Our target is a 3'-phosphate/5'-hydroxy nucleic acid ligase from a marine sediment metagenome, possibly just one domain: MIKLRYEVNKISDYKWEIPKGQKEGMKVPCIIFANEDLLIKADQDNALEQVVNVATLPGVVKASFAICP

Our starting binder is a nanobody, numbered sequentially along its chain: QVQLVESGGGLVQAGDSLTLSCAASGRTESISSLGWFRQHPGKEREFVASIYVSSDYTYYADSVKGRFTISRDDVKNMVYLQMNSLKPEDTAVYYCAASSEFYTSTDPEHYDYWGQGTQVTVSS

Here is the predicted structure of the unmutated complex.
Amino acid sequence: MIKLRYEVNKISDYKWEIPKGQKEGMKVPCIIFANEDLLIKADQDNALEQVVNVATLPGVVKASFAICP
Amino acid sequence: QVQLVESGGGLVQAGDSLTLSCAASGRTESISSLGWFRQHPGKEREFVASIYVSSDYTYYADSVKGRFTISRDDVKNMVYLQMNSLKPEDTAVYYCAASSEFYTSTDPEHYDYWGQGTQVTVSS
């Protein structure tokens, strides 16, 4: 069973959202551009945690973005 | 195998409130998220709301934010849709849906199980 560090909503085949509220202090959602396999790999590499941490920074606006290679 | 049965639909007036219920039965332990969809006459089903079973995090379509609330009762295996400030454009058949995937989606093809639907009609 696949389980990511954060719950995600699939926006499209290559676009994913981590909504606000998944971590205390998030000021914006996170938008991740990846296919499913890359999303899972990004979580294993701690990249989802990093993009969520950016969403908690003072002054961040609109969204925190990640583009997975 | 999961069965979903909706109830609570009916005819109401604009501005009224209505609560839809969805009873889940069968092997529900594999379900990771539940949702509500609606289908307007002559149109494709559209996403209304979803909820994660493990965390109760919720997602809403922009058209219903602030007016509709999805919730669940784990003990009763029930999912609810509280609809407030109803408008004529909310008139549709409402469907309960469930998925075993690790994510939620607004795409109906993501959901493995569906109820038969309950009609909500909002008159002006």
């Amino acid at each position: 069973m696949i389980k990511l560090r954060y719950e995600v909503n699939k926006i499209s085949d290559y676009k994913w959202e981590i909504p606000k509220g998944q971590k205390e202090g998030m000021k914006v959602p996170c938008i991740i551009f990846a296919n499913e396999d890359l999303l899972i790999k990004a979580d294993q590499d701690n990249a989802l945690e990093q993009v969520v941490n950016v969403a908690t920074l003072p002054g961040v606006v609109k969204a925190s973005f990640a583009i997975c290679p | 195998q999961v069965q979903l049965v909706e109830s609570g639909g009916g005819l109401v007036q604009a501005g009224d409130s209505l609560t839809l219920s969805c009873a889940a039965s069968g092997r529900t332990e594999s379900i990771s998220s539940l949702g509500w969809f609606r289908q307007h006459p002559g149109k494709e089903r559209e996403f209304v709301a979803s909820i994660y079973v493990s965390s109760d995090y919720t997602y809403y379509a922009d058209s219903v934010k602030g007016r509709f609330t999805i919730s669940r009762d784990d003990v009763k295996n029930m999912v609810y849709l509280q609809m407030n400030s109803l408008k004529p454009e909310d008139t549709a058949v409402y469907y309960c849906a469930a998925s075993s995937e690790f994510y939620t989606s607004t795409d109906p093809e993501h959901y493995d199980y569906w109820g038969q639907g309950t009609q909500v009609t909002v008159s002006s």

Every structure and binding effect here is inferred by computation rather than observed.

We begin with S55->G in the binder's CDR2, which loses to the starting sequence on predicted affinity. Glycine removes a hydroxyl that hydrogen-bonds to target E7, so that bond may matter, although the mutant cannot be placed reliably. We keep the start as the parent sequence.

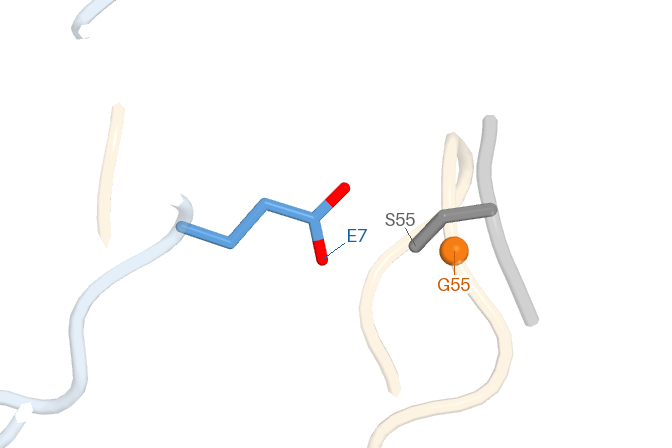
Here is S55->G beside target E7, with the old side chain gray, the new one orange and target residues blue. Only one of the repeated predictions is pictured each time, with dashes for its possible hydrogen bonds; the text follows the consensus of the predictions, so the two can differ.

With Y52->I, T104->F and S105->Y, predicted association is disfavored relative to the parent sequence. Binder Y52 hydrogen-bonds to the backbone of target V8, and T104, in CDR3, to target N9. Neither replacement has a polar side chain, but the new pose is too uncertain to assign blame.

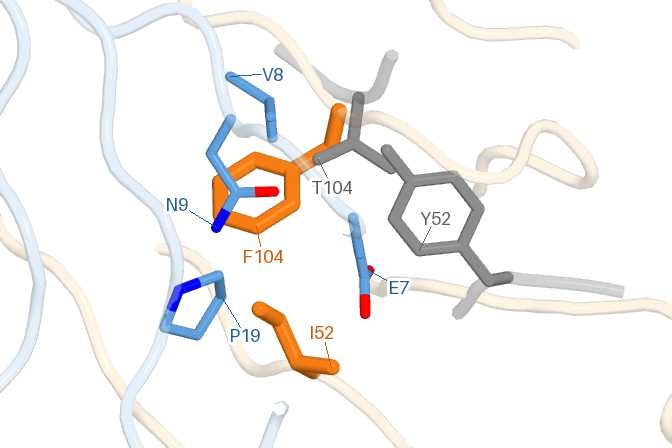
T104->F and Y52->I appear with target E7, V8 and N9.

It seems from the modelling that Y52->G, Y57->S and F102->V together are unfavorable to binding. Three aromatic rings go at once, including binder F102, which rests against target I2, L4, V8, E36 and I40. Lost packing is plausible, though no dependable structure emerges.

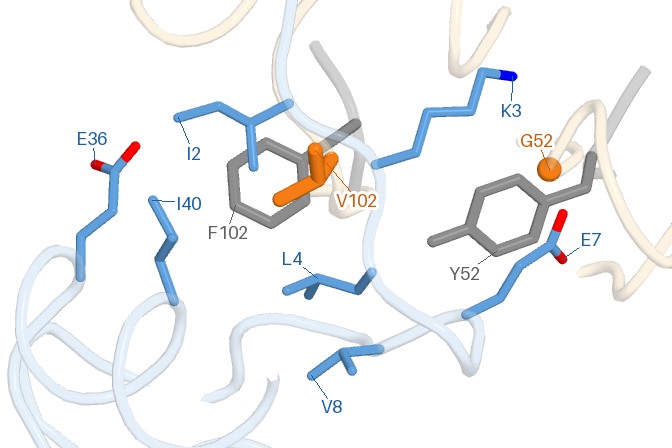
F102->V and Y52->G appear with target I2, L4, E7 and I40.

Combining Y57->F, Y59->L, S100->A and F102->P would seem to leave predicted affinity lower. The binder gives up the Y59 ring that lies on target N9 and P19, and proline may distort CDR3. The new contacts are unresolved.

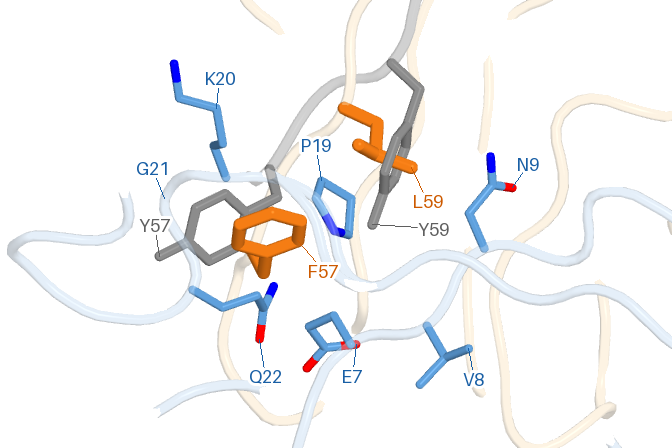
Y57->F and Y59->L appear with target N9, P19 and G21.

In the mutant with Y59->F, Y103->I and T106->K, computed recognition is poorer. Binder Y103 sits against target V8, K10 and W16. Branched isoleucine may cover them less well than a flat ring, but we have no trustworthy pose to check.

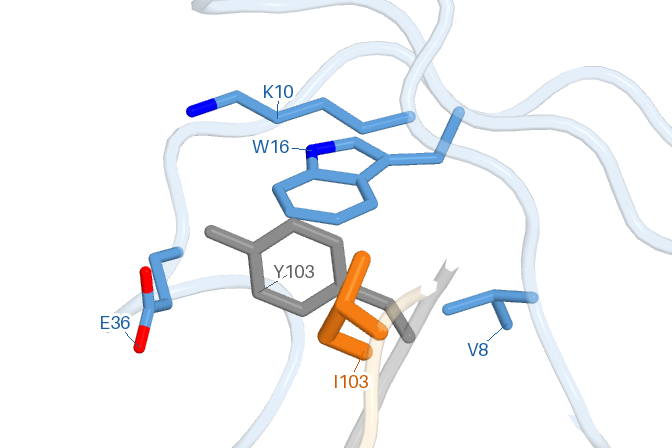
Y103->I is laid onto the parent's pose, near target V8, K10 and W16.

With E29->D, Y52->G, S99->R and S100->T, the modelled complex is likely looser. Of these binder residues, only Y52 has substantial contacts, at target E7 and V8. With four mutations and an unsettled pose, the cause stays open.

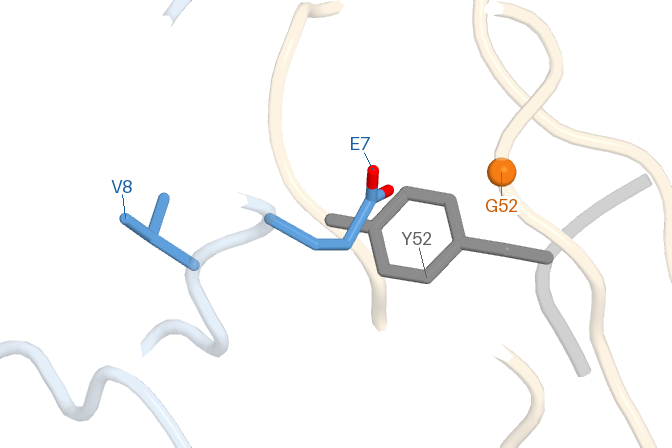
Y52->G appears with target E7 and V8.

Against the parent sequence, F102->L alone loses on predicted affinity. Leucine is still hydrophobic, so the patch around target I2, L4 and I40 may need phenylalanine's size or flatness. Where the leucine ends up is unclear.

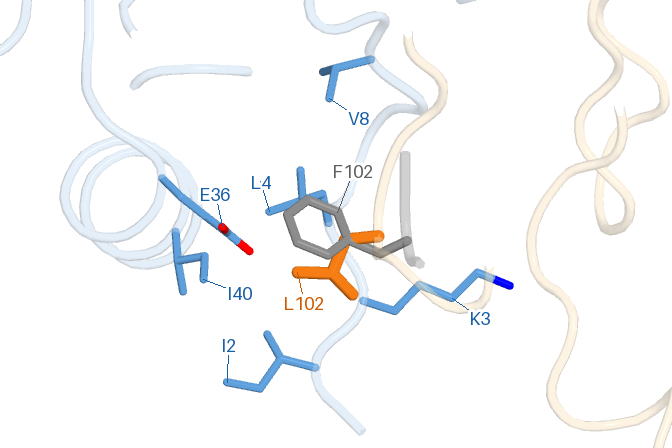
F102->L appears with target I2, L4, V8 and I40.

For the binder carrying Y52->Q, Y57->V and S105->D, association is predicted to be disfavored. Valine cannot reproduce the hydrogen bond from binder Y57 to the backbone of target G21, but without a reliable pose we cannot single that out.

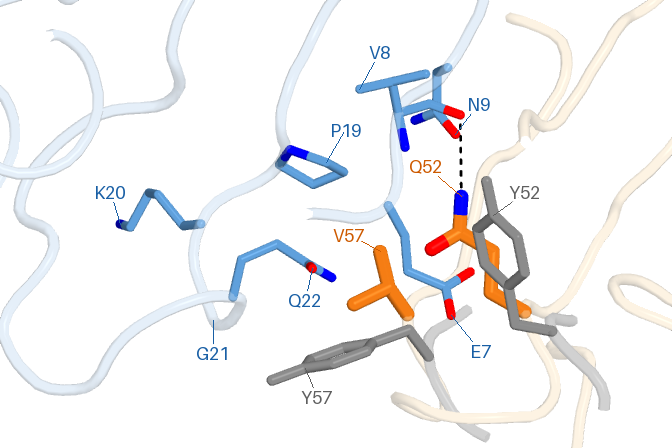
Y57->V and Y52->Q appear with target E7, G21 and Q22.

Together, Y57->K, F102->L, Y103->F and S105->L seem unfavorable to predicted binding. The geometry is again uncertain. Leucine at binder position 102 already loses alone, so we learn little about its companions.

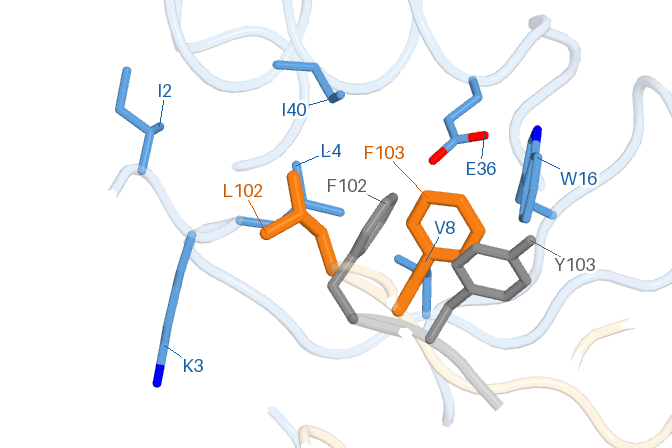
F102->L and Y103->F appear with target L4, V8, W16 and I40.

It would seem that Y52->P, Y103->L and T104->S leave computed affinity lower. Binder T104 pairs its backbone with target V8 and K10, like a neighboring strand. Trimming it and the adjacent ring might loosen that pairing, though no firm structure shows this.

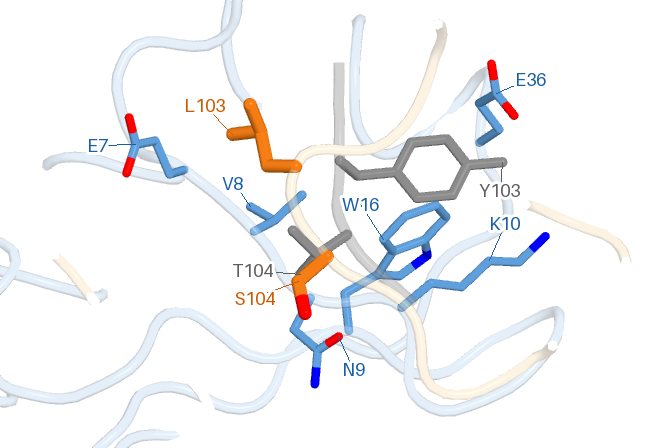
Y103->L and T104->S are laid onto the parent's pose, near target V8, N9, K10 and W16.

In the mutant with S54->R, Y57->F, E101->N and E109->R, predicted recognition is better. At binder position 54, a hydrogen bond to target E7 becomes a salt bridge, and the arginine also leans on target K3 despite their shared charge. F57 gives up the hydrogen bond to target G21 and lies along P19, K20 and G21.

Binder positions 101 and 109 make no lasting contact before or after, while H110 now meets target K10. The salt bridge is an attractive explanation, but it is not tested alone. All four mutations enter the parent sequence.

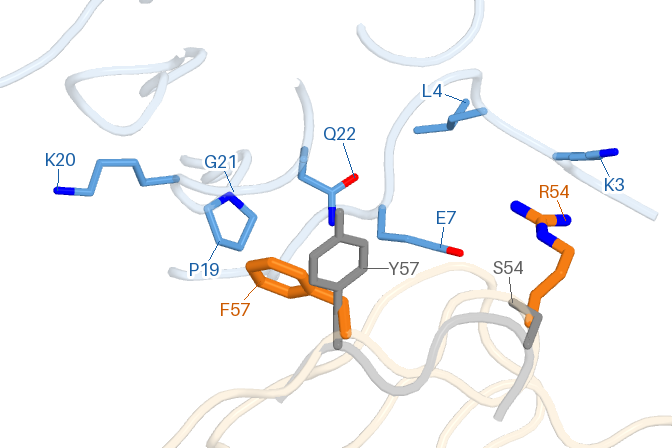
Y57->F and S54->R appear with target K3, E7, P19 and G21.

With S105->T, D107->F and H110->D added, the modelled complex is likely tighter than with the parent sequence. Binder D107 has no stable partner, whereas phenylalanine there covers target K10, I11 and S12. D110 replaces histidine's packing with a salt bridge to target K10, and T105, like the serine, only grazes the target.

Binder R109 now pairs with target D13, though it also approaches the positive K10. This wider CDR3 footprint seems to outweigh some losses, including the bond from binder Y52 to target V8. We carry all three mutations forward.

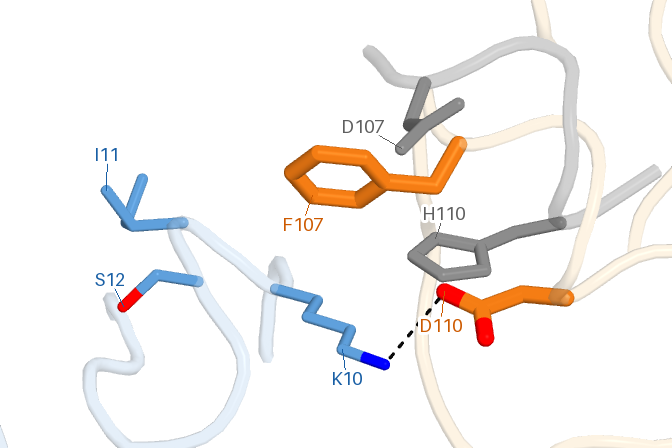
D107->F and H110->D appear with target K10, I11 and S12.

Against this parent sequence, Y52->G alone wins on predicted affinity. The ring's packing on target E7 disappears, and binder F102 leaves target V8. In exchange, the backbones of binder V53 and R54 hydrogen-bond to E7, and R54 bonds to the backbone of target R5.

Removing bulk apparently lets the loop's main chain reach the glutamate. The earlier mutants containing this glycine had other mutations and a different parent, either of which could hide its benefit. G52 joins the parent sequence.

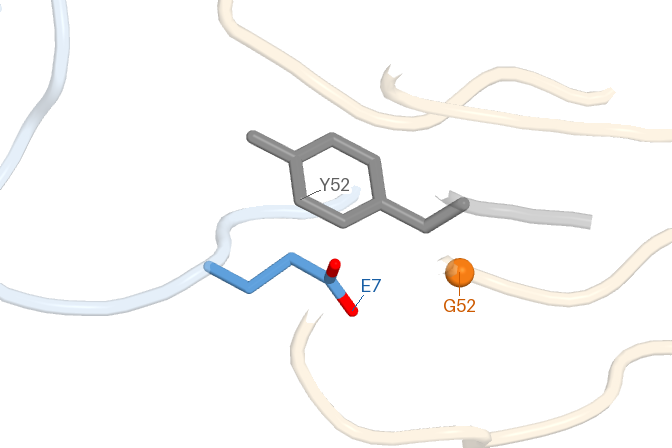
Y52->G appears with target E7.

For the binder carrying V53->N, Y59->V and F102->H, predicted association is strongly disfavored. N53 keeps the backbone bond to target E7. Valine, however, loses the hydrogen bond that binder Y59 now makes to target E17, and scarcely reaches N9. H102 bonds to the backbone of target I2 but abandons L4, E36, L39 and I40, suggesting that a polar ring suits this largely greasy patch poorly.

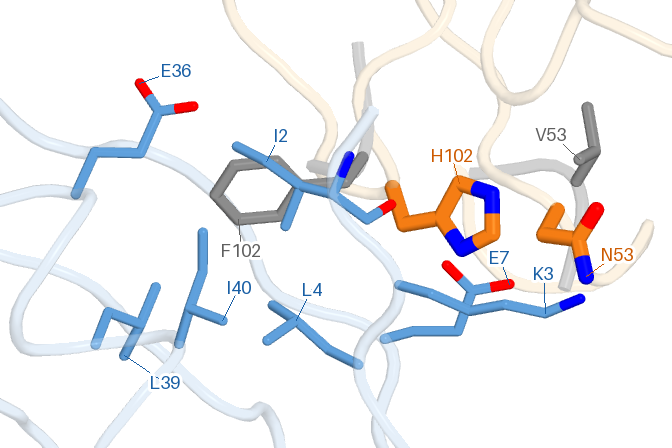
F102->H and V53->N appear with target I2, L4, E7 and I40.

It seems that S55->L, F57->I and Y59->H are unfavorable to modelled binding. All three new side chains touch the target, but L55 loses the hydrogen bond to target E7, and H59 the one to target E17. Packing apparently does not make up for those polar contacts.

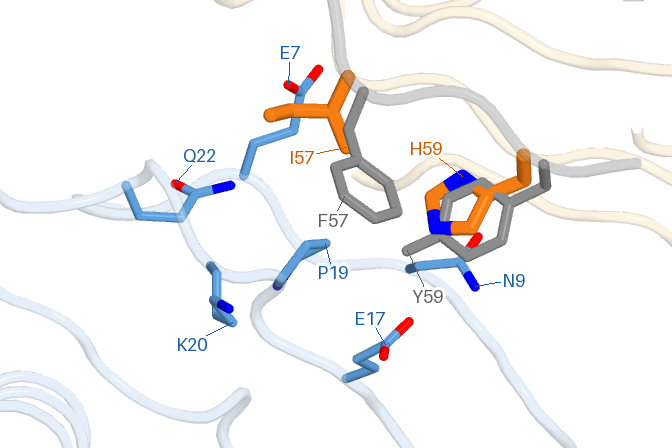
Y59->H and F57->I appear with target E7, N9, E17 and P19.

It would seem that G52->F leaves predicted affinity far lower. A ring rests on target E7 again, and the bonds from binder V53 and R54 that came with glycine vanish. This reversal supports the idea that the loop needs room here.

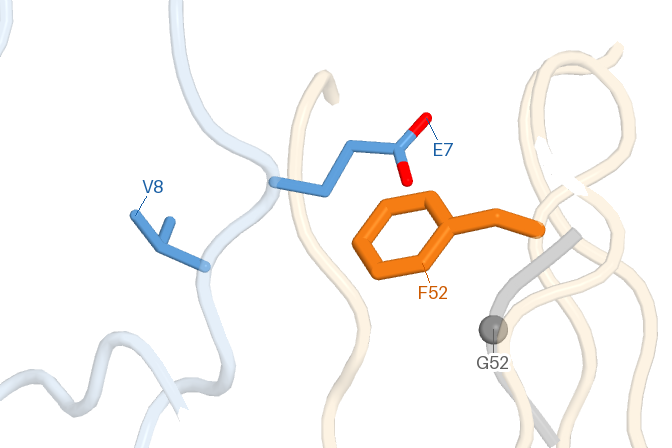
G52->F appears with target E7 and V8.

In the mutant with S32->G, R54->Y, F57->E and Y103->F, computed recognition is much poorer. Binder Y54 still touches target K3 but loses the hydrogen bonds to target L4, R5 and E7, and binder V53 and Y59 lose theirs too. E57 and F103 keep their predecessors' partners, so the disrupted CDR2 network is a likely cause.

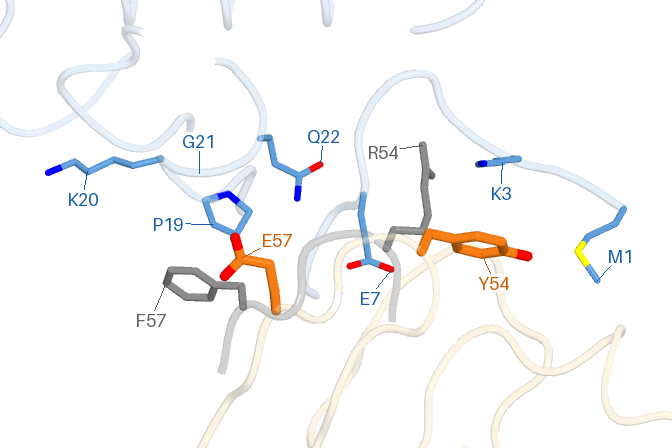
R54->Y and F57->E appear with target K3, E7 and P19.

With S100->T, the modelled complex is likely about as tight as with the parent sequence. Neither side chain consistently reaches the target from this CDR3 position, and we keep serine.

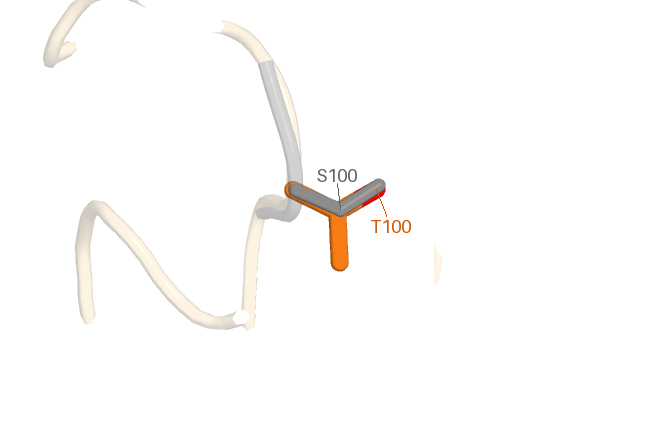
S100->T appears with no target residue close enough to draw.

Against the parent sequence, the mutant with S32->L, Y59->H, F102->S and T104->R loses heavily on predicted affinity. Binder R104 keeps the backbone pairing and gains a salt bridge to target E7, yet the backbones of binder V53 and R54 release that same glutamate, perhaps through competition. Meanwhile S102 loses the target's helical residues and H59 disengages. A new salt bridge need not improve an interface.

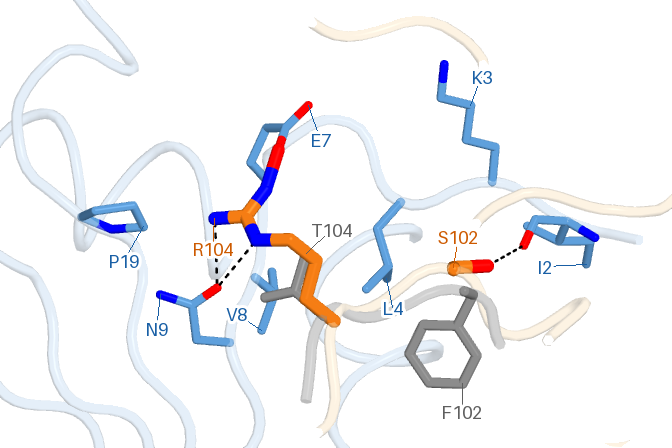
T104->R and F102->S appear with target I2, L4, E7 and N9.

The best design therefore carries Y52->G, S54->R, Y57->F, E101->N, S105->T, D107->F, E109->R and H110->D. It is predicted to bind far better than the start, with moderate confidence in its interface.

Its sequence is: QVQLVESGGGLVQAGDSLTLSCAASGRTESISSLGWFRQHPGKEREFVASIGVRSDFTYYADSVKGRFTISRDDVKNMVYLQMNSLKPEDTAVYYCAASSNFYTTTFPRDYDYWGQGTQVTVSS

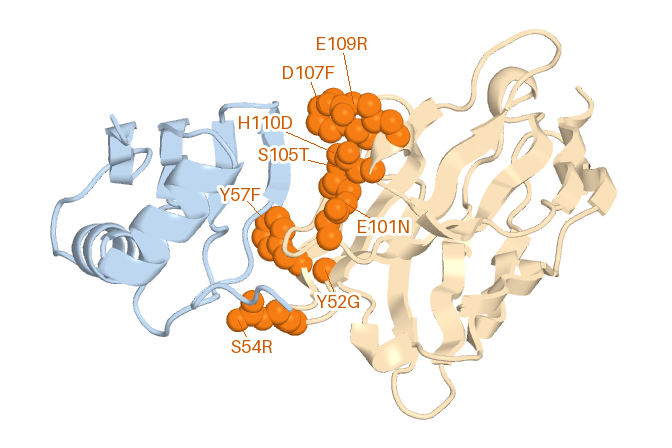
The whole complex shows the target in pale blue, the binder in pale orange and the side chains that differ from the start as orange spheres.

So what does this target want? In CDR2, the predictions favor hydrogen bonds around target E7, with glycine at 52 making room, the backbones of 53 and 54 reaching in, and serine at 55 adding a hydroxyl. Arginine at 54 also holds the target's backbone, phenylalanine at 57 covers target P19, and tyrosine at 59 reaches target E17.

In CDR3, they favor phenylalanine at 102 against target I2, L4, L39 and I40, tyrosine at 103 against target V8 and W16, and threonine at 104 pairing backbones with target V8 and K10. An aromatic at 107, a positive charge at 109 and a negative charge at 110 extend the interface along target K10 to D13, though none is tested alone.

The predictions argue against a bulky ring at 52 in this loop, removing the hydroxyl at 55, and smaller or polar side chains at 102. More broadly, they discourage gaining one contact at the cost of the hydrogen bonds around target E7.